Reshaping a nanobody against a halobacterial aldo/keto reductase

A tryptophan on a loop was the landmark of this site, its broad ring lying among aromatic and charged neighbours. It belonged to our target, an aldo/keto reductase from Halobacteria, related to diketogulonate reductase.

The target sequence was: MTELPPVGIGTWENTDPEACANAVQTALEMGYRHVDTADIYGNEEHVGAGIARADVDREAFVLASKAHTQATGLTYDAVIETAEQSLDRLGVDALDLFYVHWPTGEYDAEETLPAFDELVADGLIREVGVSNFTPELVEEAMDVLDAPLFANQVEMHPLLQQAELVAHAQAHDYYLVAYSPLARGDVFEVPELNEIADKHGVSEAQVSLAWLRSKDNVVAIPKATSRAHIEDNYASLDLELDEEDIATIDGIEREDRHLDFDTAPWN

The starting nanobody was: EVQLVESGGGLVQPGRSLTLSCAASGSIAIAYKYGWYRQAPGKQRELVAAILFGMTSHADSVKGRFTISRDNAKNSIYLQMNSLRPEDTALYYCARIVDGRGRADYWGQGTQVTVSS

A model of the two together, with the target as the first chain:
């Protein structure tokens, strides 16, 4: 069974060929073992270049990508085509984790998900994930898939705590993967996080990531391009929040969802 | 450096339509968030609509009336404004949005829309 490292590197919005390749290489050589991309990011070839440069064996880390309805699509044949194209762009023989990116547009559980089972059977992907799914959609996917549902990737951070999905993931034994775990920079302006960061002598980014890691089944994929930010995010693995810290963050009731579309399943 | 240039504003009667265009000097990548903002006299600038990954969002005040879209071949983002009302009168800006507080790293100069009898 694949174990998902608790802090990975996200690559959304990292589209410059050299900057993207360099960030991926730097992260892997520093100790990251979880790399996340998607067909729609337009950067898979650059991520692949970073992997090829890194002095880390392909088998040593989890490589994830996603199929988006607005890219090649989510029909059965489109999912197969997407996986093959992603493998080619990344320069690898198999993905460790492949997601349905959004349950919108062409998504149809009975059409889309059997393609993921085919990819598993063919050895092109190891684990099946979904992204931006509600508990009800996850349960539907579990019913349709032959393969186990490995992960649900959602926006999650101190200003969108996802308590229902955390409980659901723990009850159904899948990973909840937090995207935008730093609230696209808002964590630096949250007074509760400022106080805890000062208490421990660390960044608010580290506090957010350590808080996410404190939740069973939760992992995070912060984006960073500079070595300093990549290092800072990785250092969160050494931070131990105490019970008072966690209770303070858990007690934040205000919410601010950053990725919210008209067609999102929660609207 | 990316330049964003809006066009299509003007004076229109209530109930009519306008299409705003935003032309970019560089490639508009689907992986970046773009949006239309407006600022009415005496009010704060507000996000009206946004597009990311080909998926769209619209403010409650304009849902069902306004539609954001993009055309990759023309390097352009559009705002189709139907059933215009006097309260839609504002200076409309195109922007590339970089954070959750609505910050943008590139703004257009704006195009005026005036809805009046």
């Amino acid at each position: 069974m694949t174990e998902l490292p608790p802090v990975g590197i996200g690559t959304w919005e990292n589209t410059d060929p050299e900057a993207c390749a360099n960030a991926v290489q730097t992260a892997l050589e520093m100790g990251y073992r979880h790399v996340d991309t998607a067909d729609i990011y337009g950067n898979e070839e650059h991520v692949g270049a970073g992997i090829a440069r890194a002095d880390v064996d392909r088998e040593a880390f989890v490589l994830a990508s996603k199929a988006h309805t607005q890219a090649t699509g989510l029909t059965y044949d489109a999912v197969i085509e997407t996986a093959e194209q992603s493998l080619d762009r990344l320069g690898v023989d198999a993905l460790d984790l492949f997601y349905v990116h959004w349950p919108t547009g062409e998504y149809d559980a009975e059409e889309t998900l059997p393609a993921f089972d085919e990819l598993v059977a063919d050895g092109l992907i190891r684990e099946v994930g979904v992204s931006n799914f509600t508990p009800e959609l996850v349960e539907e996917a579990m019913d349709v898939l032959d393969a186990p549902l490995f992960a649900n990737q959602v926006e999650m951070h101190p200003l969108l705590q996802q308590a229902e999905l955390v409980a659901h993931a723990q009850a159904h034994d899948y990973y909840l993967v937090a995207y935008s775990p730093l609230a696209r920079g808002d964590v630096f302006e949250v007074p509760e996080l400022n106080e805890i960061a000062d208490k421990h002598g660390v960044s608010e980014a580290q506090v957010s990531l350590a808080w996410l890691r404190s939740k069973d089944n939760v992992v995070a994929i912060p984006k960073a391009t500079s070595r300093a930010h990549i290092e800072d995010n990785y250092a969160s693995l050494d931070l131990e929040l105490d019970e008072e810290d966690i209770a303070t963050i858990d007690g934040i009731e205000r919410e601010d969802r950053h990725l919210d579309f008209d067609t999102a399943p929660w609207n | 450096e990316v330049q964003l240039v809006e066009s299509g504003g003007g004076l229109v009667q209530p109930g009519r339509s306008l299409t705003l265009s935003c032309a970019a000097s560089g490639s508009i990548a689907i992986a970046y968030k773009y949006g239309w903002y407006r600022q009415a006299p005496g009010k704060q600038r507000e996000l009206v609509a946004a597009i990311l990954f080909g998926m769209t969002s619209h403010a409650d005040s304009v849902k069902g009336r306004f539609t954001i879209s993009r055309d990759n071949a023309k390097n352009s983002i559009y705002l189709q404004m139907n059933s215009l009302r006097p309260e839609d009168t504002a200076l409309y800006y195109c922007a590339r949005i970089v954070d959750g507080r609505g910050r943008a790293d590139y703004w257009g100069q704006g195009t005026q829309v005036t809805v009046s009898s």

Every structure and binding outcome here was computed, and none was measured. Residues were numbered sequentially along each chain, without an antibody scheme.

At the start, the binder's CDR1 and CDR2 loops met that tryptophan, Trp12, and the target's Ile40 and Tyr41. CDR2 also ran alongside target Phe261 and Asp262, while CDR3 faced a charged stretch containing Arg184, Asp186 and Glu189. Each mutant was built on the running best and compared with it.

1. The first mutant had asparagine in place of Ala31 in CDR1 and tyrosine in place of Arg101 in CDR3. The alanine had touched target Tyr41 and hydrogen-bonded through its backbone to Trp12, while the arginine had formed salt bridges with Asp186 and Glu189. The mutant ranked lower. The asparagine added a bond to the backbone of Tyr41, but the tyrosine merely rested against target Gly185, probably a poor return for the lost salt bridges.

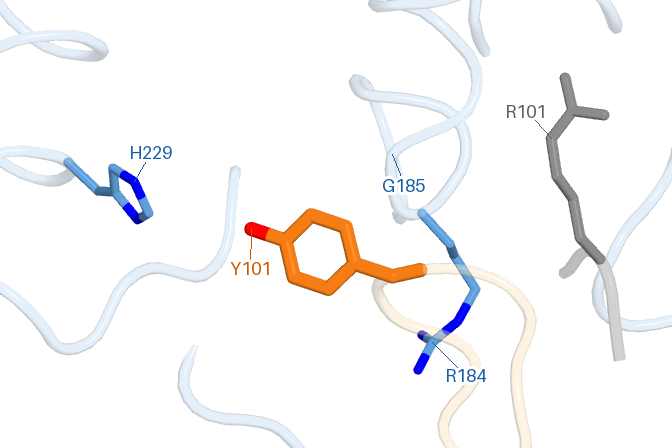
Tyrosine in place of Arg101 near target Arg184, Gly185 and His229, with the old binder laid onto the new pose, the old side chain gray, the new one orange and the target's residues blue. In every panel, a dashed line is a polar contact in that particular model; a bond that most other predictions lack is treated as absent in the text.

2. In CDR2 came glutamine in place of Gly54 and tyrosine in place of Ser57. The glycine had only grazed target Gln70, and the serine Asp260 through Asp262. The pair was predicted to be strongly deleterious. No reliable binding arrangement emerged, so there were no contacts to explain why.

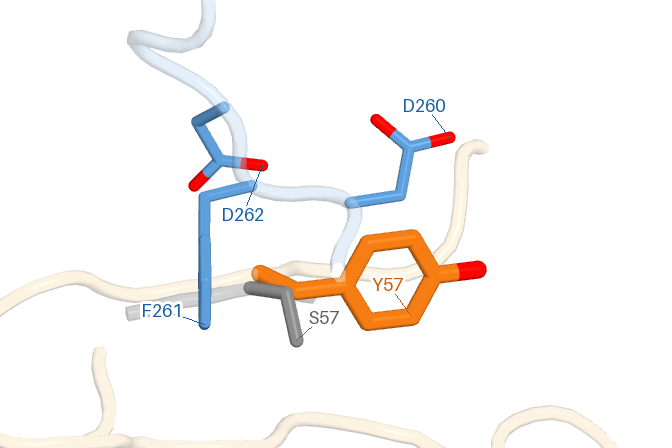
Tyrosine in place of Ser57, with target Asp260, Phe261 and Asp262.

3. Tyrosine in place of Arg101 returned, now with glutamate in place of Lys33 in CDR1. The lysine had brushed target His258, and the arginine still had its acidic partners. The modelled interaction got stronger, and this became the running best. The glutamate formed a salt bridge with target Arg184, and the tyrosine lay against His229 and hydrogen-bonded to it. Binder Asp99 also gained contacts with target Trp12 and Glu13. An acid plausibly suited the neighbourhood of Arg184 better than a lysine, and may have helped CDR3 settle differently.

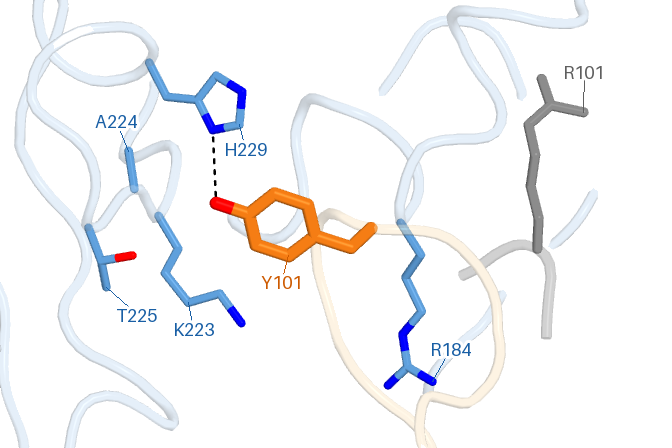
Tyrosine in place of Arg101 near target Arg184, Lys223 and His229, with the old binder laid onto the new pose.

4. Next came tyrosine in place of Met55 and arginine in place of Ser57. The methionine had nestled among target His68, Trp102 and Phe261, and the serine now touched Phe261. This mutant ranked lower. The tyrosine added a hydrogen bond to target Thr104 and the arginine one to the backbone of His258, while binder Thr56 lost a bond to target Asp262. With so much apparently gained, the contacts offered no clear explanation.

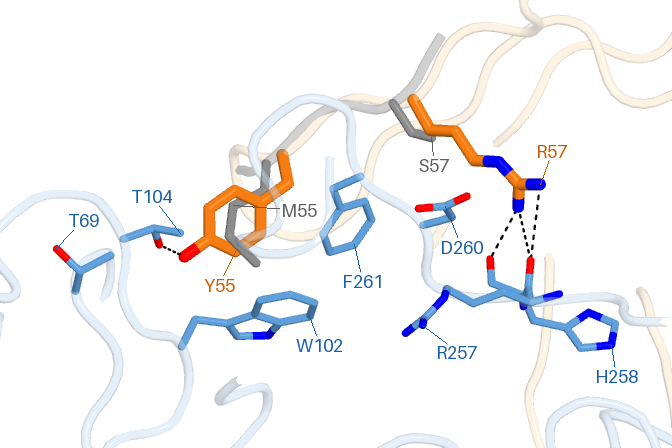
Tyrosine in place of Met55 and arginine in place of Ser57, near target Trp102, Thr104, His258 and Phe261.

5. This mutant carried leucine in place of Phe53 in CDR2 and tyrosine in place of Asp99 in CDR3. The phenylalanine had sat among target Trp12, Ile40, Tyr41 and His68. The aspartate had paired with Arg184 and hydrogen-bonded to Ser180, Glu13 and Lys223. The modelled interaction got much weaker, and the binder could not be placed with confidence. Shrinking a well-enclosed ring, disrupting a polar network, or both could have been responsible.

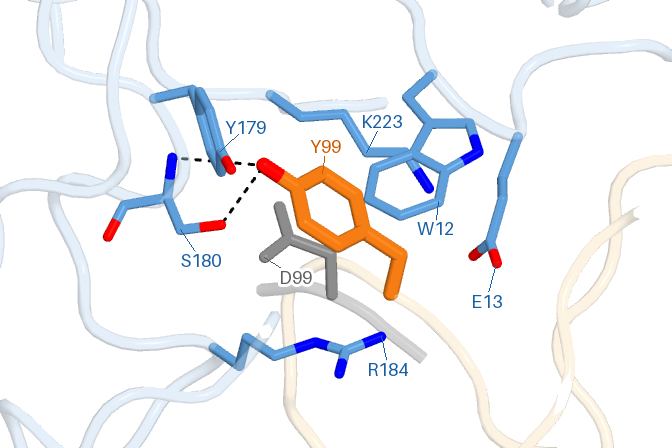
Tyrosine in place of Asp99, with target Trp12, Glu13, Ser180, Arg184 and Lys223.

6. Then we had tyrosine in place of His58 in CDR2 and glutamine in place of Tyr101. The histidine had bonded to target Asp262 through both backbone and side chain, and Tyr101 had engaged target His229. Together the swaps were predicted to be deleterious. Both new residues scarcely reached the target, and binder Thr56 also lost a bond to Asp262, suggesting that both loops had loosened.

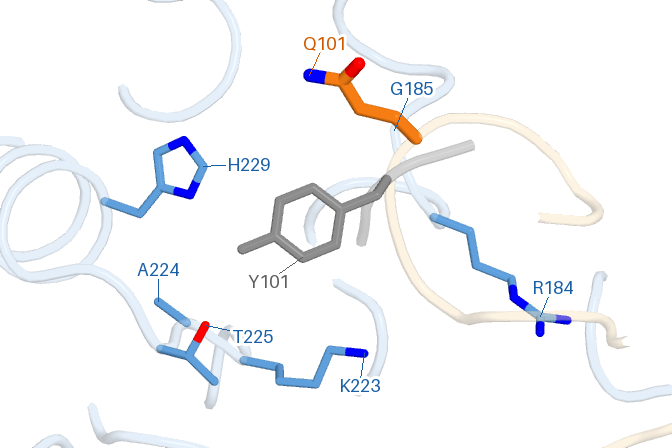
Glutamine in place of Tyr101, near target Arg184, Gly185 and His229.

7. Tyrosine in place of Ala31 was paired with threonine in place of Phe53. Both old residues had contacted target Trp12 and Tyr41. The result ranked below the running best. The tyrosine spread over target Thr15 and Ile40 through Gly42. The threonine kept Ile40 and bonded to Gln70, but no longer reached Trp12, Tyr41 or His68. A new ring in CDR1 apparently could not replace the one removed from CDR2.

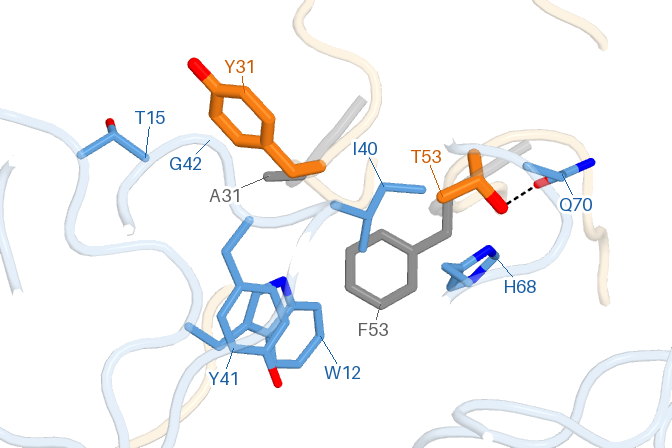
Tyrosine in place of Ala31 and threonine in place of Phe53, with target Trp12, Ile40, Tyr41, His68 and Gln70.

8. Two positive charges entered CDR2, arginine in place of Leu52 and lysine in place of Ser57. The leucine had lain against target Trp12 and Phe261, and the serine against Phe261. The mutant ranked far lower. The arginine kept both aromatic partners and the lysine bonded to the backbone of target Arg257, but binder Phe53 lost Trp12 and binder Asp99 lost its salt bridge. A long, charged side chain between those rings may have disturbed the packing, although the lysine could have contributed.

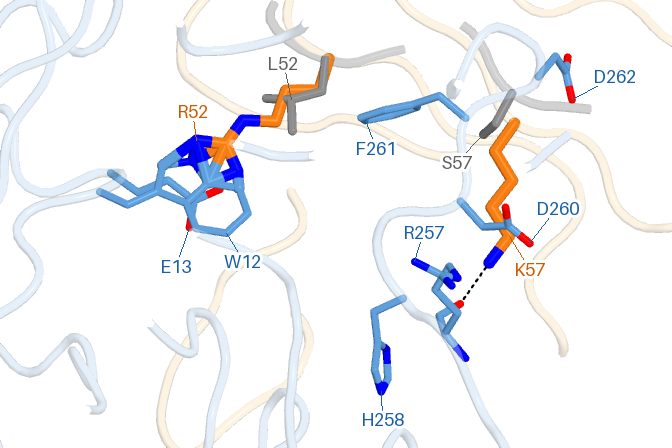
Arginine in place of Leu52 and lysine in place of Ser57, near target Trp12, Arg257, Asp260 and Phe261.

9. Here the swaps were lysine in place of Tyr32 in CDR1 and glutamine in place of Gly102 in CDR3. The tyrosine had hydrogen-bonded to target Glu13 and Thr15, and the glycine had made a backbone bond with Arg184. The pair was predicted to be beneficial and was carried forward. The lysine kept only Glu13, and the glutamine hardly touched the target. Binder Tyr101, however, gained packing against target Ala205 and Asn233 and a bond to Asp232, so the benefit may have come indirectly, from better seating of that ring.

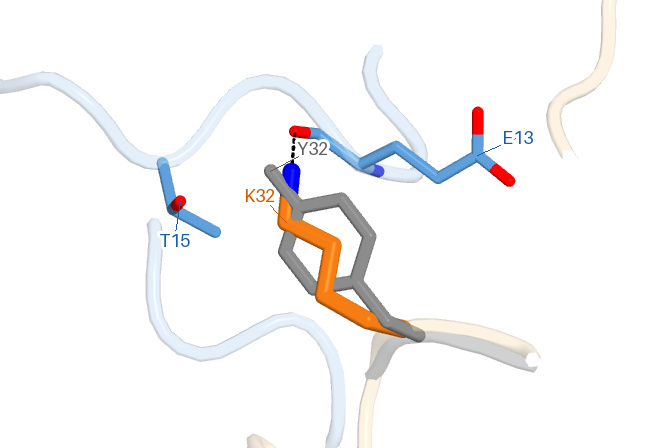
Lysine in place of Tyr32, beside target Glu13 and Thr15.

10. Within CDR3 came asparagine in place of Gly100 and glutamine in place of Tyr101. The glycine had shared a backbone bond with target Gly185, and the tyrosine had occupied a pocket lined by Leu182, Phe188, Ala205, His229 and Asn233. The modelled interaction got weaker. The backbone bond disappeared, and the glutamine kept Leu182, His229 and Asn233 but missed Phe188, Ala205 and Asp232. It probably filled the pocket less well than a ring.

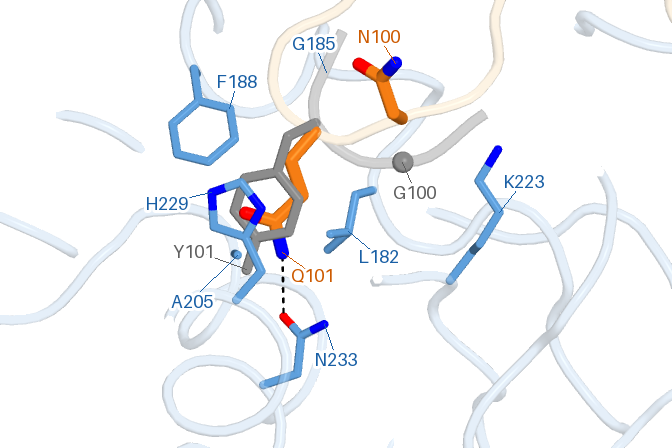
Asparagine in place of Gly100 and glutamine in place of Tyr101, with target Leu182, Gly185, Phe188, His229 and Asn233.

11. Valine in place of Ile30 in CDR1 came with proline in place of Thr56 in CDR2. The isoleucine had touched target Ile40, and the threonine had hydrogen-bonded to Asp262, including backbone to backbone. These swaps were predicted to be highly deleterious, leaving no dependable model of the complex. Proline has neither a backbone NH nor a hydroxyl, which made it a plausible cause, though the valine was not tested alone.

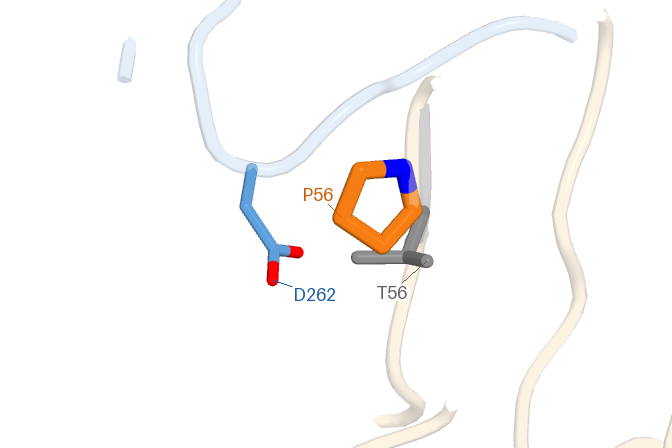
Proline in place of Thr56, beside target Asp262.

12. Three swaps arrived together: asparagine in place of Ala31, phenylalanine in place of Tyr34 in CDR1, and glutamate in place of Ala104 in CDR3. Ala31 had contacted target Trp12 and Tyr41, while the other two had no lasting target contact. This mutant ranked higher and became the running best. The asparagine again bonded to the backbone of Tyr41, this time keeping the packing there too, and binder Arg96 gained a salt bridge with target Glu13. The other new residues stayed off the interface, but might have helped by shaping the loops.

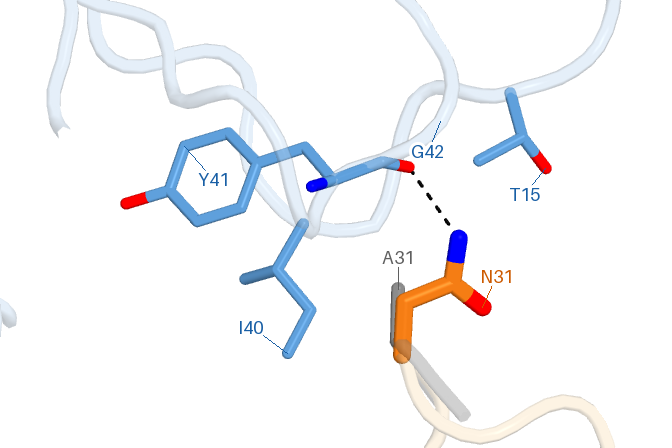
Asparagine in place of Ala31, with target Thr15, Ile40, Tyr41 and Gly42.

13. Alanine went back in place of Asn31, with proline in place of Glu33 and aspartate in place of Gln102. The asparagine had bonded to target Tyr41, the glutamate had paired with Arg184, and the glutamine had only skimmed the surface. The modelled interaction became far weaker. The Tyr41 hydrogen bond vanished, and the proline leaned on target Trp12 and Glu13. Target Arg184 lost its salt bridges to binder positions 33 and 99, which likely accounted for part of the drop.

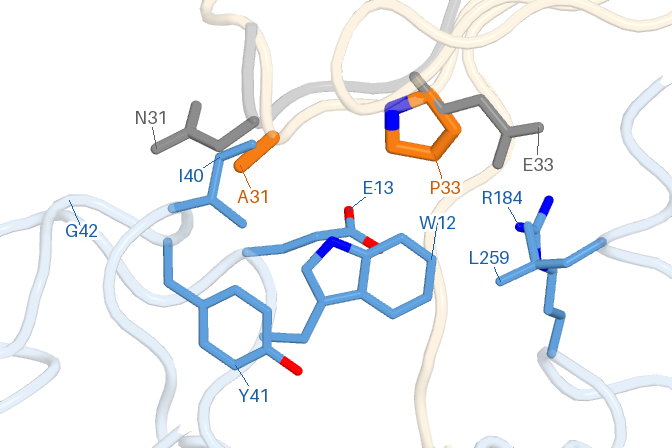
Alanine in place of Asn31 and proline in place of Glu33, near target Trp12, Glu13, Tyr41 and Arg184.

14. Leucine in place of Phe53 reappeared, with phenylalanine in place of Ser57 and isoleucine in place of Gly100. Phe53 had held its usual niche, the serine had touched target Phe261, and the glycine had lightly brushed the region around Arg184. The mutant ranked much lower. The new phenylalanine met target Asp260 and Phe261, and the isoleucine made little contact. The leucine kept Ile40 and His68 but lost Trp12 and Tyr41, again suggesting that this niche favored a ring.

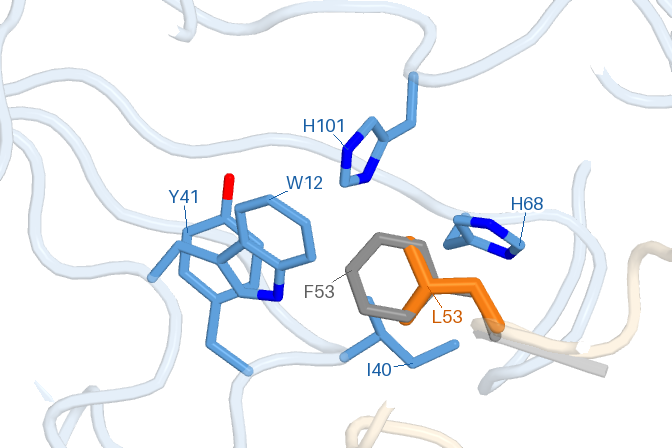
Leucine in place of Phe53, among target Trp12, Ile40, Tyr41, His68 and His101.

15. Another mutant combined phenylalanine in place of Asn31, proline in place of Ser57 and, in CDR3, asparagine in place of Arg96. Asn31 had bonded to target Trp12 and Tyr41, the serine had touched Phe261, and the arginine had paired with Glu13. The combination was predicted to be severely deleterious. No trustworthy placement was found, so lost polar bonds or a strained CDR2 backbone remained guesses.

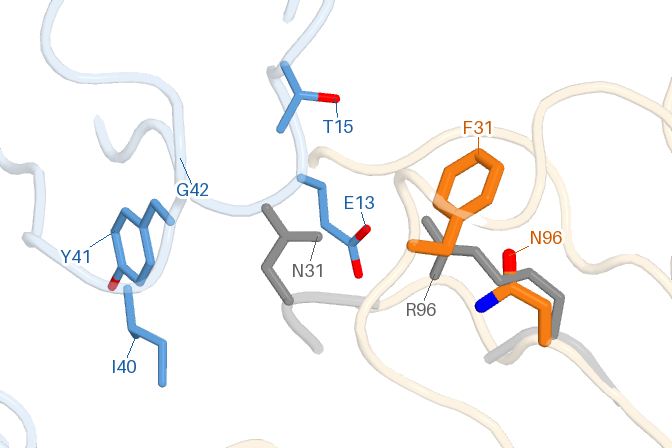
Phenylalanine in place of Asn31 and asparagine in place of Arg96 near target Glu13, Thr15 and Tyr41, with the mutant laid onto the earlier design's pose.

The overall best was therefore mutant 12, which ranked far higher than the start. It had accumulated Asn31, Lys32, Glu33, Phe34, Tyr101, Gln102 and Glu104.

Its sequence was: EVQLVESGGGLVQPGRSLTLSCAASGSIAINKEFGWYRQAPGKQRELVAAILFGMTSHADSVKGRFTISRDNAKNSIYLQMNSLRPEDTALYYCARIVDGYQREDYWGQGTQVTVSS

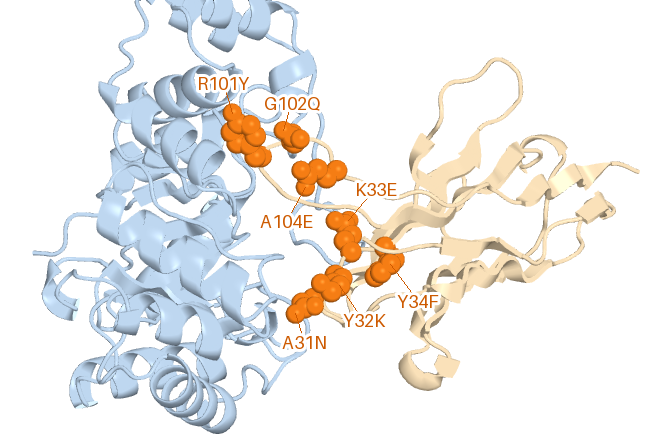
The whole final complex, with the target pale blue, the binder pale orange and the side chains that differ from the start as orange spheres.

So what did this target want from a binder? Since swaps always came in groups, the lessons for single positions were inferences. The predictions favored a hydrophobic centre, with an aromatic ring at binder position 53 against target Trp12 and Tyr41, and leucine at 52 and methionine at 55 against target Phe261. Beside it, they favored binder Thr56 and His58 hydrogen-bonding to target Asp262.

In the other loops, they favored acids at 33 and 99 facing target Arg184, and arginine at 96 facing target Glu13. Tyrosine at 101 suited the pocket by target His229, and asparagine at 31 suited the backbone of target Tyr41, but both depended on context, since together they had ranked lower in the starting design.

The predictions disfavored mutants with a smaller side chain at 53, glutamine at 101, arginine at 52, or proline at 33, 56 or 57. Every mutant that replaced the binder's small Ser57 also ranked lower, even when the replacement made new contacts.